Engineer: The target is a MerR family transcriptional regulator from Gammaproteobacteria, possibly one domain of it: MQSNTDLYQLNSHLISFTQICDCCELPATTLAEMLDYGVIAPSAMTITEHEALYEAECIQKVRKAARLCRDLEVNIAGAALALDLLDEINTLRERLLIVE

The starting binder is a nanobody: EVQLVESGGGLVQAGGSLRLSCAASGFTYSIRRSYWYRQAPGKEREWVAAISILGRTRYADSVKGRFTISRDNSKNTVYLQMNSLKPEDTAVYYCNVNVSPDPSNPTSYWGQGTQVTVSS

Co-folded model of the target and the binder:
Amino acid sequence: MQSNTDLYQLNSHLISFTQICDCCELPATTLAEMLDYGVIAPSAMTITEHEALYEAECIQKVRKAARLCRDLEVNIAGAALALDLLDEINTLRERLLIVE
Amino acid sequence: EVQLVESGGGLVQAGGSLRLSCAASGFTYSIRRSYWYRQAPGKEREWVAAISILGRTRYADSVKGRFTISRDNSKNTVYLQMNSLKPEDTAVYYCNVNVSPDPSNPTSYWGQGTQVTVSS
């Protein structure tokens, strides 16, 4: 029986490109394409410059993009656009709550 | 070799504007994705803005609405227009670009940084 505590604690940790691939069960080529289209961006860089780190919350965006590709049969570019539009809708909704 | 030259930093009064440039050269492939980061004294380097291969932009919440990232592909140059500057924006600003066509080996390059100082 797997503990949910480990998933709970990932929210505050920086994770690597490889860890995201493993957690999301994605090929490296798919994740690199998600980076190219701006699904996620690095949070901080290590001193080595070749190992970018990401907020663990990026896992949720990656999984959402993967679900969009699978469920709507869009490519990564389309999933990235959908996520951008959803973020814009949420921003506009926040602004409407302030104006009301 | 790949070279990134950042420019446009300086001292500016609060409420003012600056435009940073990052000119990239010395590579065989086009820029795929680009970022601006900043690092204030005593703090970790933080992401500020990103522009994707198709030109889609993203921003950190702290700068959204005030900063604009853009790109001129003909000059291999990435820009950061910074408006309504606050003392909290004082930092060394770094550009970071990815030029690798190999998605499984994402290679990125950093500039040396340009100082932005916002006085009250």

How does it sit?

Analyst: The structures and binding changes here are computed predictions, not observations. Numbering runs sequentially along each chain. In the binder's CDR1, Arg32 and Arg33 form salt bridges with target Asp36. CDR2 gathers around target Tyr37, and its Arg56 pairs with target Asp84. CDR3 reaches target Thr29, while framework Trp47 and Trp110 rest on target Ala41 and Met45.

Engineer: What about changing binder Arg32 to Gln and Leu54 to Phe? The originals meet target Asp36 and Tyr37, respectively.

Analyst: This is predicted to weaken binding. No reliable pose emerges, so the loss of a salt bridge is only a possible cause.

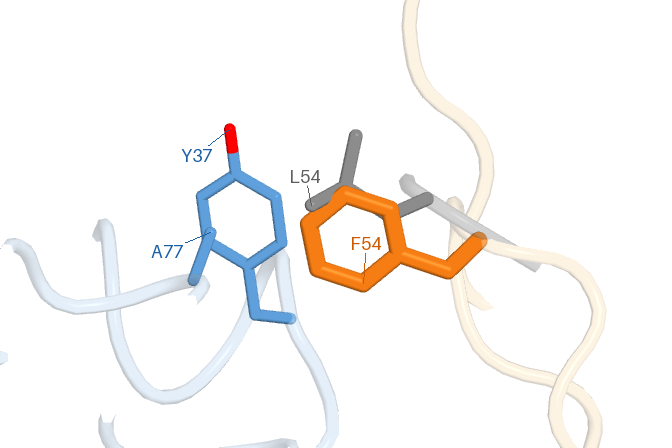
Leu54 to Phe near target Tyr37 and Ala77, with the old side chain gray, the new one orange and target residues blue. These views use one predicted model apiece and draw its polar contacts as dashes; the text counts only contacts that most of the models share.

Engineer: And Arg33 to Leu, Tyr35 to Trp and Ser52 to Glu? Arg33 touches target Leu35 and Asp36, Tyr35 target Pro42, and Ser52 target Tyr37.

Analyst: The variant is expected to be a weaker binder, and its placement is uncertain. Removing positive charge and adding negative charge near target Asp36 may be unfavorable.

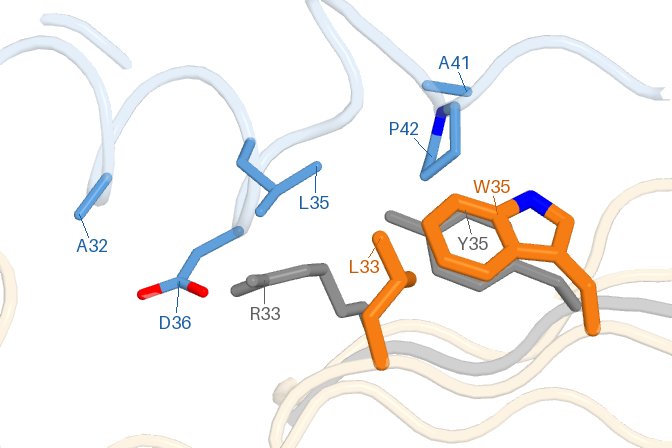
Arg33 to Leu and Tyr35 to Trp, with target Leu35, Asp36 and Pro42.

Engineer: Suppose we change Arg32 to His and Leu54 to Trp, at those contacts with target Asp36 and Tyr37?

Analyst: The pair is predicted to destabilize the complex. There is no dependable structure, but histidine, being mostly neutral, probably replaces arginine poorly beside an acid.

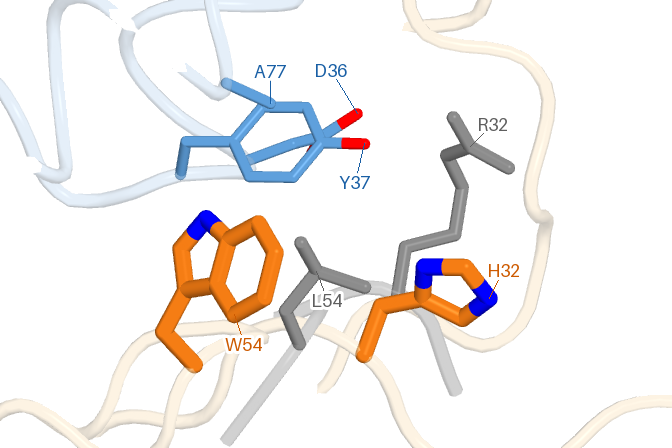
Arg32 to His and Leu54 to Trp, with target Asp36, Tyr37 and Ala77.

Engineer: How about Arg32 to Phe, Arg33 to Glu, Tyr35 to Gly and Leu54 to Gly? These positions cover target Leu35, Asp36, Tyr37 and Pro42.

Analyst: Binding is predicted to weaken, with the pose unresolved. Glutamate could repel target Asp36, and the glycines leave no side chains for packing.

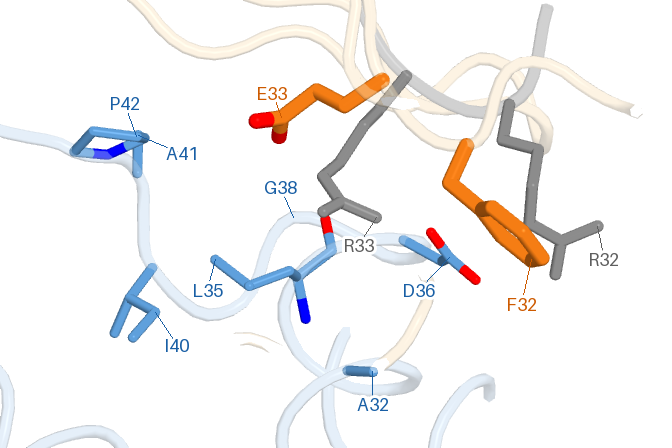
Arg32 to Phe and Arg33 to Glu, overlaid on the earlier pose near target Leu35 and Asp36.

Engineer: Take Arg32 to Phe, Arg58 to Tyr, Pro103 to Asn and Ser104 to Asp. What do the originals touch?

Analyst: Arg32 pairs with target Asp36, and Arg58 hydrogen-bonds to the target backbone at Gly38 and Val39. Pro103 meets target Thr29, and Ser104 grazes target Ala32. A weaker binder is expected. Its contacts are unclear, though losing two arginines may suit this acidic target poorly.

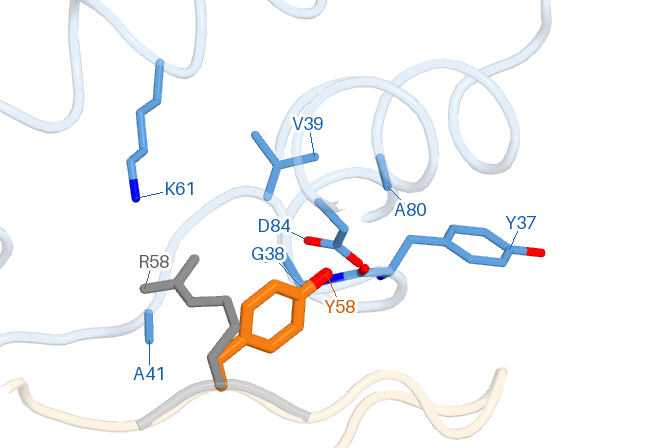
Arg58 to Tyr, overlaid on the earlier pose near target Gly38, Val39 and Lys61.

Engineer: What of Arg33 to His, Ser52 to Glu, Arg56 to Leu and Pro103 to Phe? Their target partners include Asp36, Tyr37, Asp84 and Thr29, in that order.

Analyst: Together they are predicted to weaken binding, so the start remains the working design. No clear pose results, but giving up two salt bridges is a plausible cost.

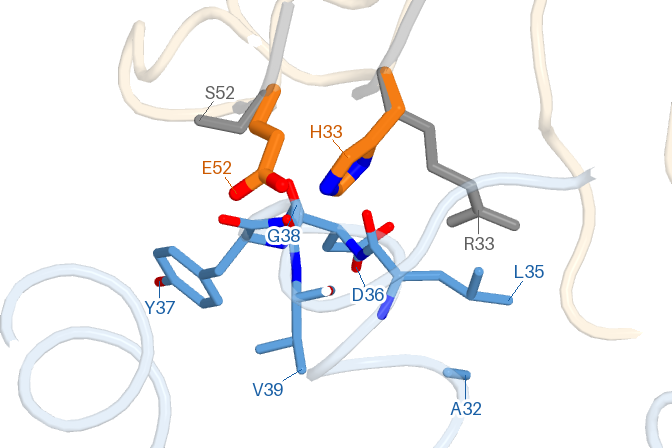
Arg33 to His and Ser52 to Glu, overlaid on the earlier pose near target Asp36 and Tyr37.

Engineer: And Pro103 to Phe with Pro106 to Tyr? The first proline lies against target Thr29, and the second just brushes target Phe17.

Analyst: This is predicted to strengthen binding, and both substitutions enter the working design. Phe103 contacts target Thr29, Glu33 and Asp36. Tyr106 lies against target Ala32 and Asp36, hydrogen-bonding to the latter, while binder Arg33 gains a hydrogen bond to the target's Ala32 backbone. The rings probably cover helix surface that the prolines cannot reach.

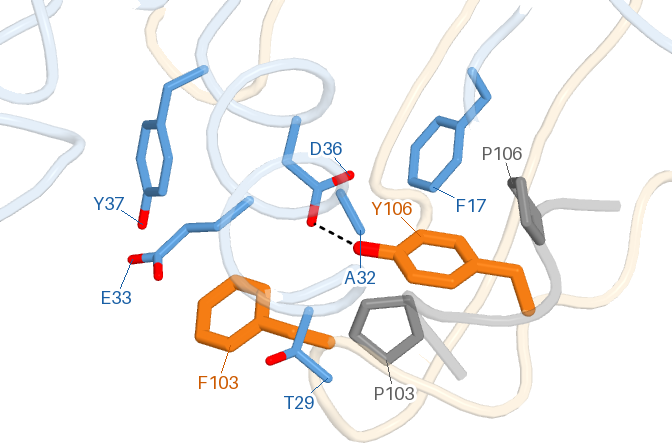
Pro103 to Phe and Pro106 to Tyr, with target Thr29, Ala32, Glu33 and Asp36.

Engineer: What happens with Tyr35 to Met and Leu54 to Val, where the binder rests on target Pro42 and Tyr37?

Analyst: A much weaker binder is expected, with no trustworthy placement. Losing a flat ring against proline and shortening the leucine may loosen both patches.

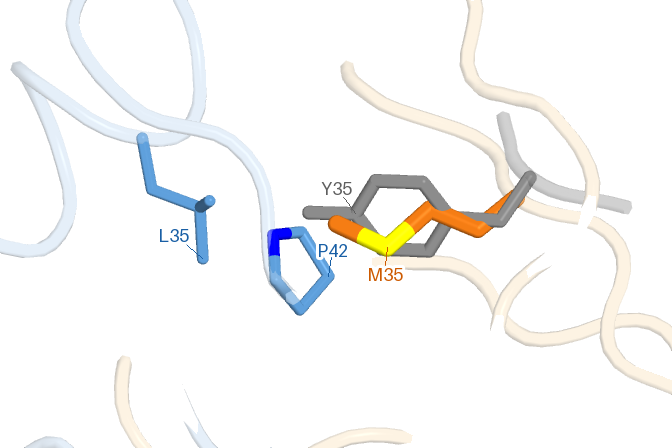
Tyr35 to Met, with target Leu35 and Pro42.

Engineer: Consider Ser52 to Phe, Asn98 to Ile and Pro101 to Asp. Only the serine has a steady contact, with target Tyr37.

Analyst: These are predicted to stabilize the complex, and all three are kept. Phe52 spreads across target Asp36, Tyr37 and Gly38, and binder Arg56 gains a hydrogen bond to the target's Tyr37 backbone. Binder Arg33 loses its bond to target Ala32, and Phe103 leaves target Glu33. Broader packing at 52 may explain the gain, though Ile98 and Asp101, still without steady contacts, could act indirectly.

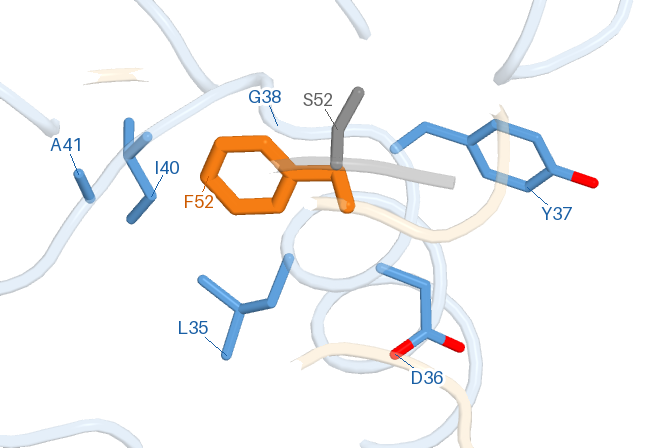
Ser52 to Phe, with target Asp36, Tyr37 and Gly38.

Engineer: How about Arg33 to Thr, Arg58 to Asn, Ser104 to Asp and Tyr106 to Met? Arg33 and Tyr106 hold target Asp36, Arg58 bonds to target Gly38, and Ser104 now skims target Thr29.

Analyst: The set is predicted to weaken binding greatly. The pose is undetermined, but removing both a salt bridge and a hydrogen bond to target Asp36 could be responsible.

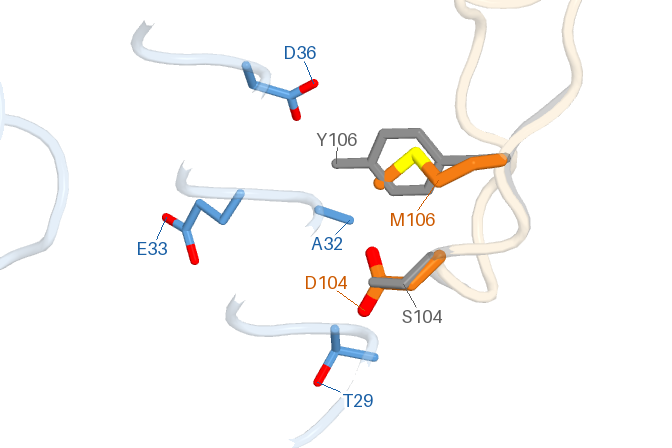
Tyr106 to Met and Ser104 to Asp, overlaid on the earlier pose near target Thr29, Ala32 and Asp36.

Engineer: And Ser30 to Asp with Ile53 to Leu? Ser30 has no regular partner, while Ile53 touches target Asp36 and Tyr37 and bonds backbone to backbone with that aspartate.

Analyst: This variant is expected to be a weaker binder. Leu53 preserves those contacts and Asp30 gains none, but binder Trp47 loses its packing against target Ala41 and Pro42. The contacts do not reveal which substitution is responsible.

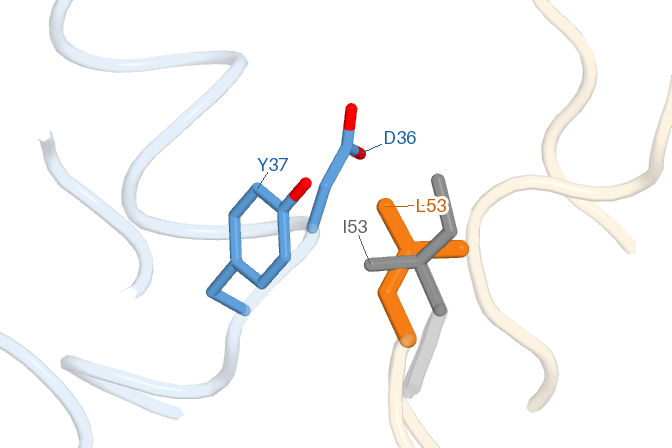
Ile53 to Leu, with target Asp36 and Tyr37.

Engineer: What about Leu54 to Arg, Ser104 to Lys and Tyr106 to Val? Leu54 sits on target Tyr37, Ser104 near target Thr29, and Tyr106 on target Ala32 and Asp36.

Analyst: They are predicted to destabilize the complex severely. Arg54 still reaches target Tyr37, but neither Lys104 nor Val106 holds a contact. Valine is probably too short to replace the ring, and its side chain cannot hydrogen-bond.

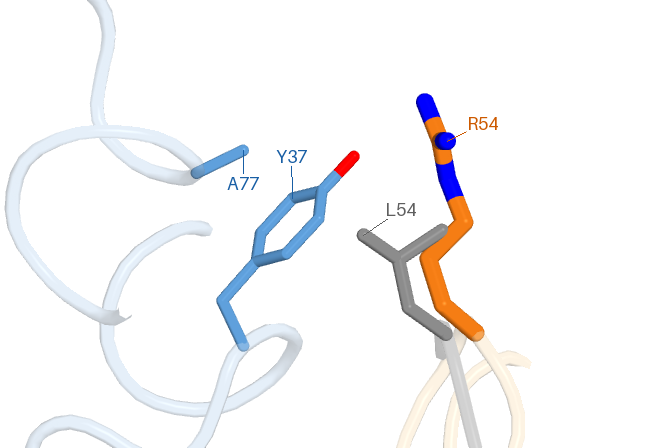
Leu54 to Arg, with target Tyr37 and Ala77.

Engineer: Suppose we change Tyr35 to Arg, at target Pro42, and Ile53 to Tyr, at target Asp36 and Tyr37?

Analyst: Far weaker binding is predicted, without a settled pose. Arginine may fit the proline poorly, and a ring at 53 may crowd the backbone hydrogen bond.

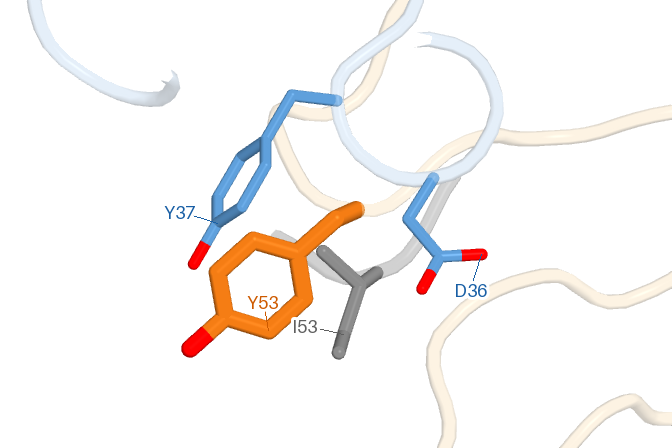
Ile53 to Tyr, with target Asp36 and Tyr37.

Engineer: And Ile53 to Thr with Arg56 to Tyr? Both originals contact target Tyr37, with Ile53 also bonded to target Asp36 and Arg56 to target Asp84.

Analyst: This is predicted to weaken binding sharply. Thr53 keeps the backbone bond and adds another hydrogen bond to target Asp36, and binder Arg33 regains its bond to target Ala32. Tyr56, however, only grazes target Tyr37 and Leu81. Losing the salt bridge and some packing likely outweighs the new bonds.

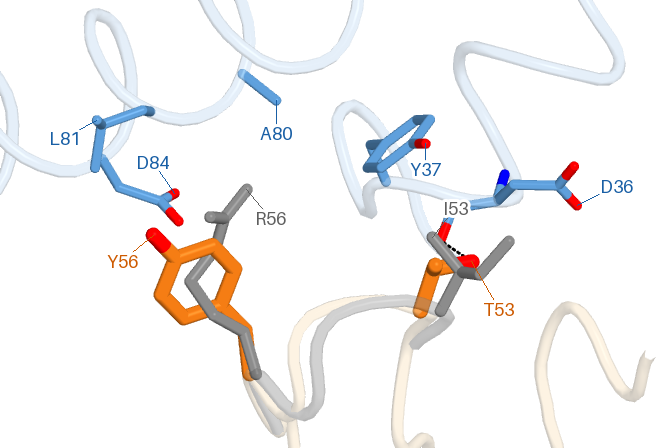
Ile53 to Thr and Arg56 to Tyr, with target Asp36, Tyr37, Leu81 and Asp84.

Engineer: What of Tyr35 to Val and Tyr106 to Asn? One ring covers target Pro42, the other target Ala32 and Asp36.

Analyst: The variant is expected to be a far weaker binder. It cannot be placed reliably, but the smaller side chains presumably cover less surface.

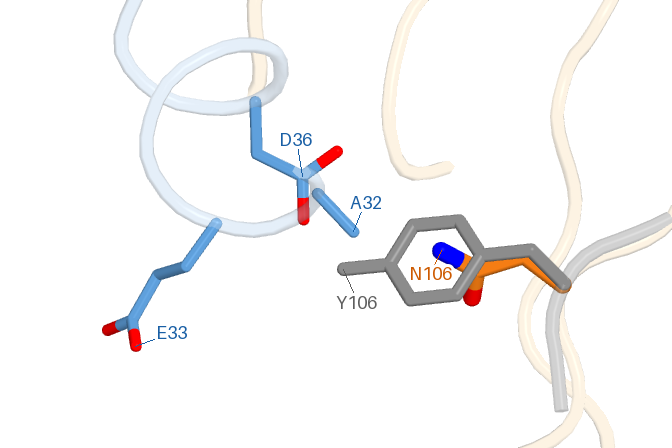
Tyr106 to Asn, overlaid on the earlier pose near target Ala32, Glu33 and Asp36.

Engineer: Consider Tyr35 to Phe, Ile53 to Val, Arg56 to Ser and Arg58 to Leu. Their target partners include Pro42, Asp36, Asp84 and Gly38, respectively.

Analyst: These are predicted to destabilize the complex greatly, leaving its geometry uncertain. The arginines' polar bonds may be the main loss, although the two conservative substitutions cannot be cleared.

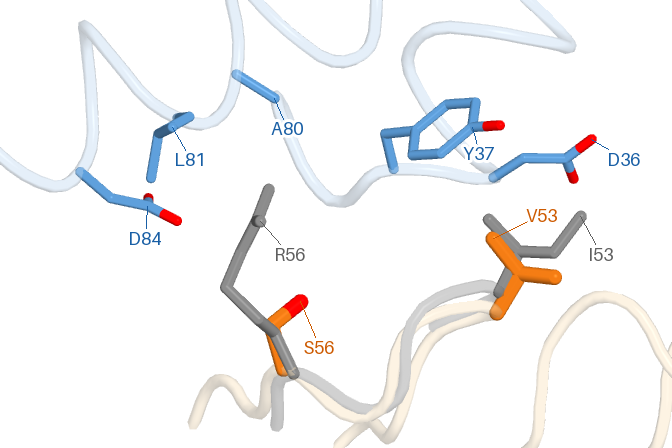
Ile53 to Val and Arg56 to Ser, with target Asp36, Tyr37 and Asp84.

Engineer: How about Ile53 to Leu, Arg58 to Lys, Phe103 to Gly and Tyr106 to Trp? Ile53 and Tyr106 bond to target Asp36 and Arg58 to target Gly38, while Phe103 now lacks a steady contact.

Analyst: A stronger binder is expected, and it becomes the working design. Leu53 and Lys58 preserve their predecessors' contacts, with Lys58 still near the like charge of target Lys61. Gly103 brushes target Thr29. Trp106 keeps the hydrogen bond to target Asp36 and spans target Thr29, Ala32 and Asp36. Its larger ring may supply the gain, though the four substitutions are not separated.

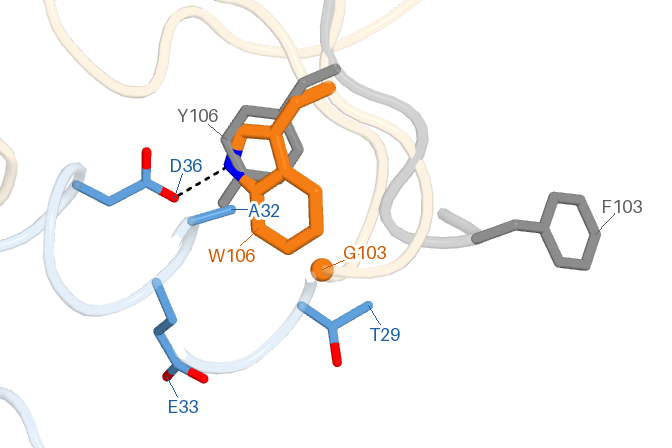
Tyr106 to Trp and Phe103 to Gly, with target Thr29, Ala32 and Asp36.

Engineer: Which design is best overall?

Analyst: That variant, which has a confidently modelled interface and is predicted to bind far more strongly than the start: EVQLVESGGGLVQAGGSLRLSCAASGFTYSIRRSYWYRQAPGKEREWVAAIFLLGRTKYADSVKGRFTISRDNSKNTVYLQMNSLKPEDTAVYYCNVIVSDDGSNWTSYWGQGTQVTVSS

It carries Ser52 to Phe, Ile53 to Leu, Arg58 to Lys, Asn98 to Ile, Pro101 to Asp, Pro103 to Gly and Pro106 to Trp.

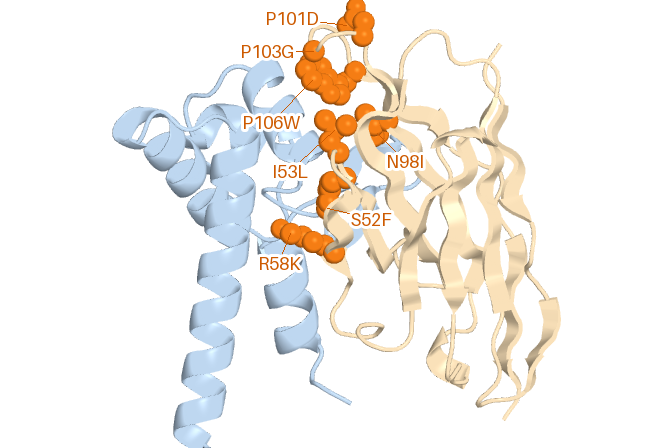
The final complex, with the target pale blue, the binder pale orange and side chains that differ from the start as orange spheres.

Engineer: What does this target want from a binder?

Analyst: The predictions favor surrounding target Asp36 and Tyr37. On the binder, that means arginines at 32 and 33 for salt bridges, a large aromatic hydrogen-bond donor at 106, phenylalanine at 52, and aliphatic side chains at 53 and 54. Around this core, Arg56 pairs with target Asp84, lysine or arginine at 58 bonds to the target's Gly38 backbone, and Tyr35 covers target Pro42. The binder's framework Tyr37, Arg45, Trp47 and Trp110 line the target stretch from Ala41 to Met45.

Because the substitutions come in groups, each position's preference is an inference. With that caution, the predictions argue against removing the salt-bridging arginines, putting an acid at 33 or 52, replacing Tyr35 or Leu54, and trading the ring at 106 for a smaller side chain.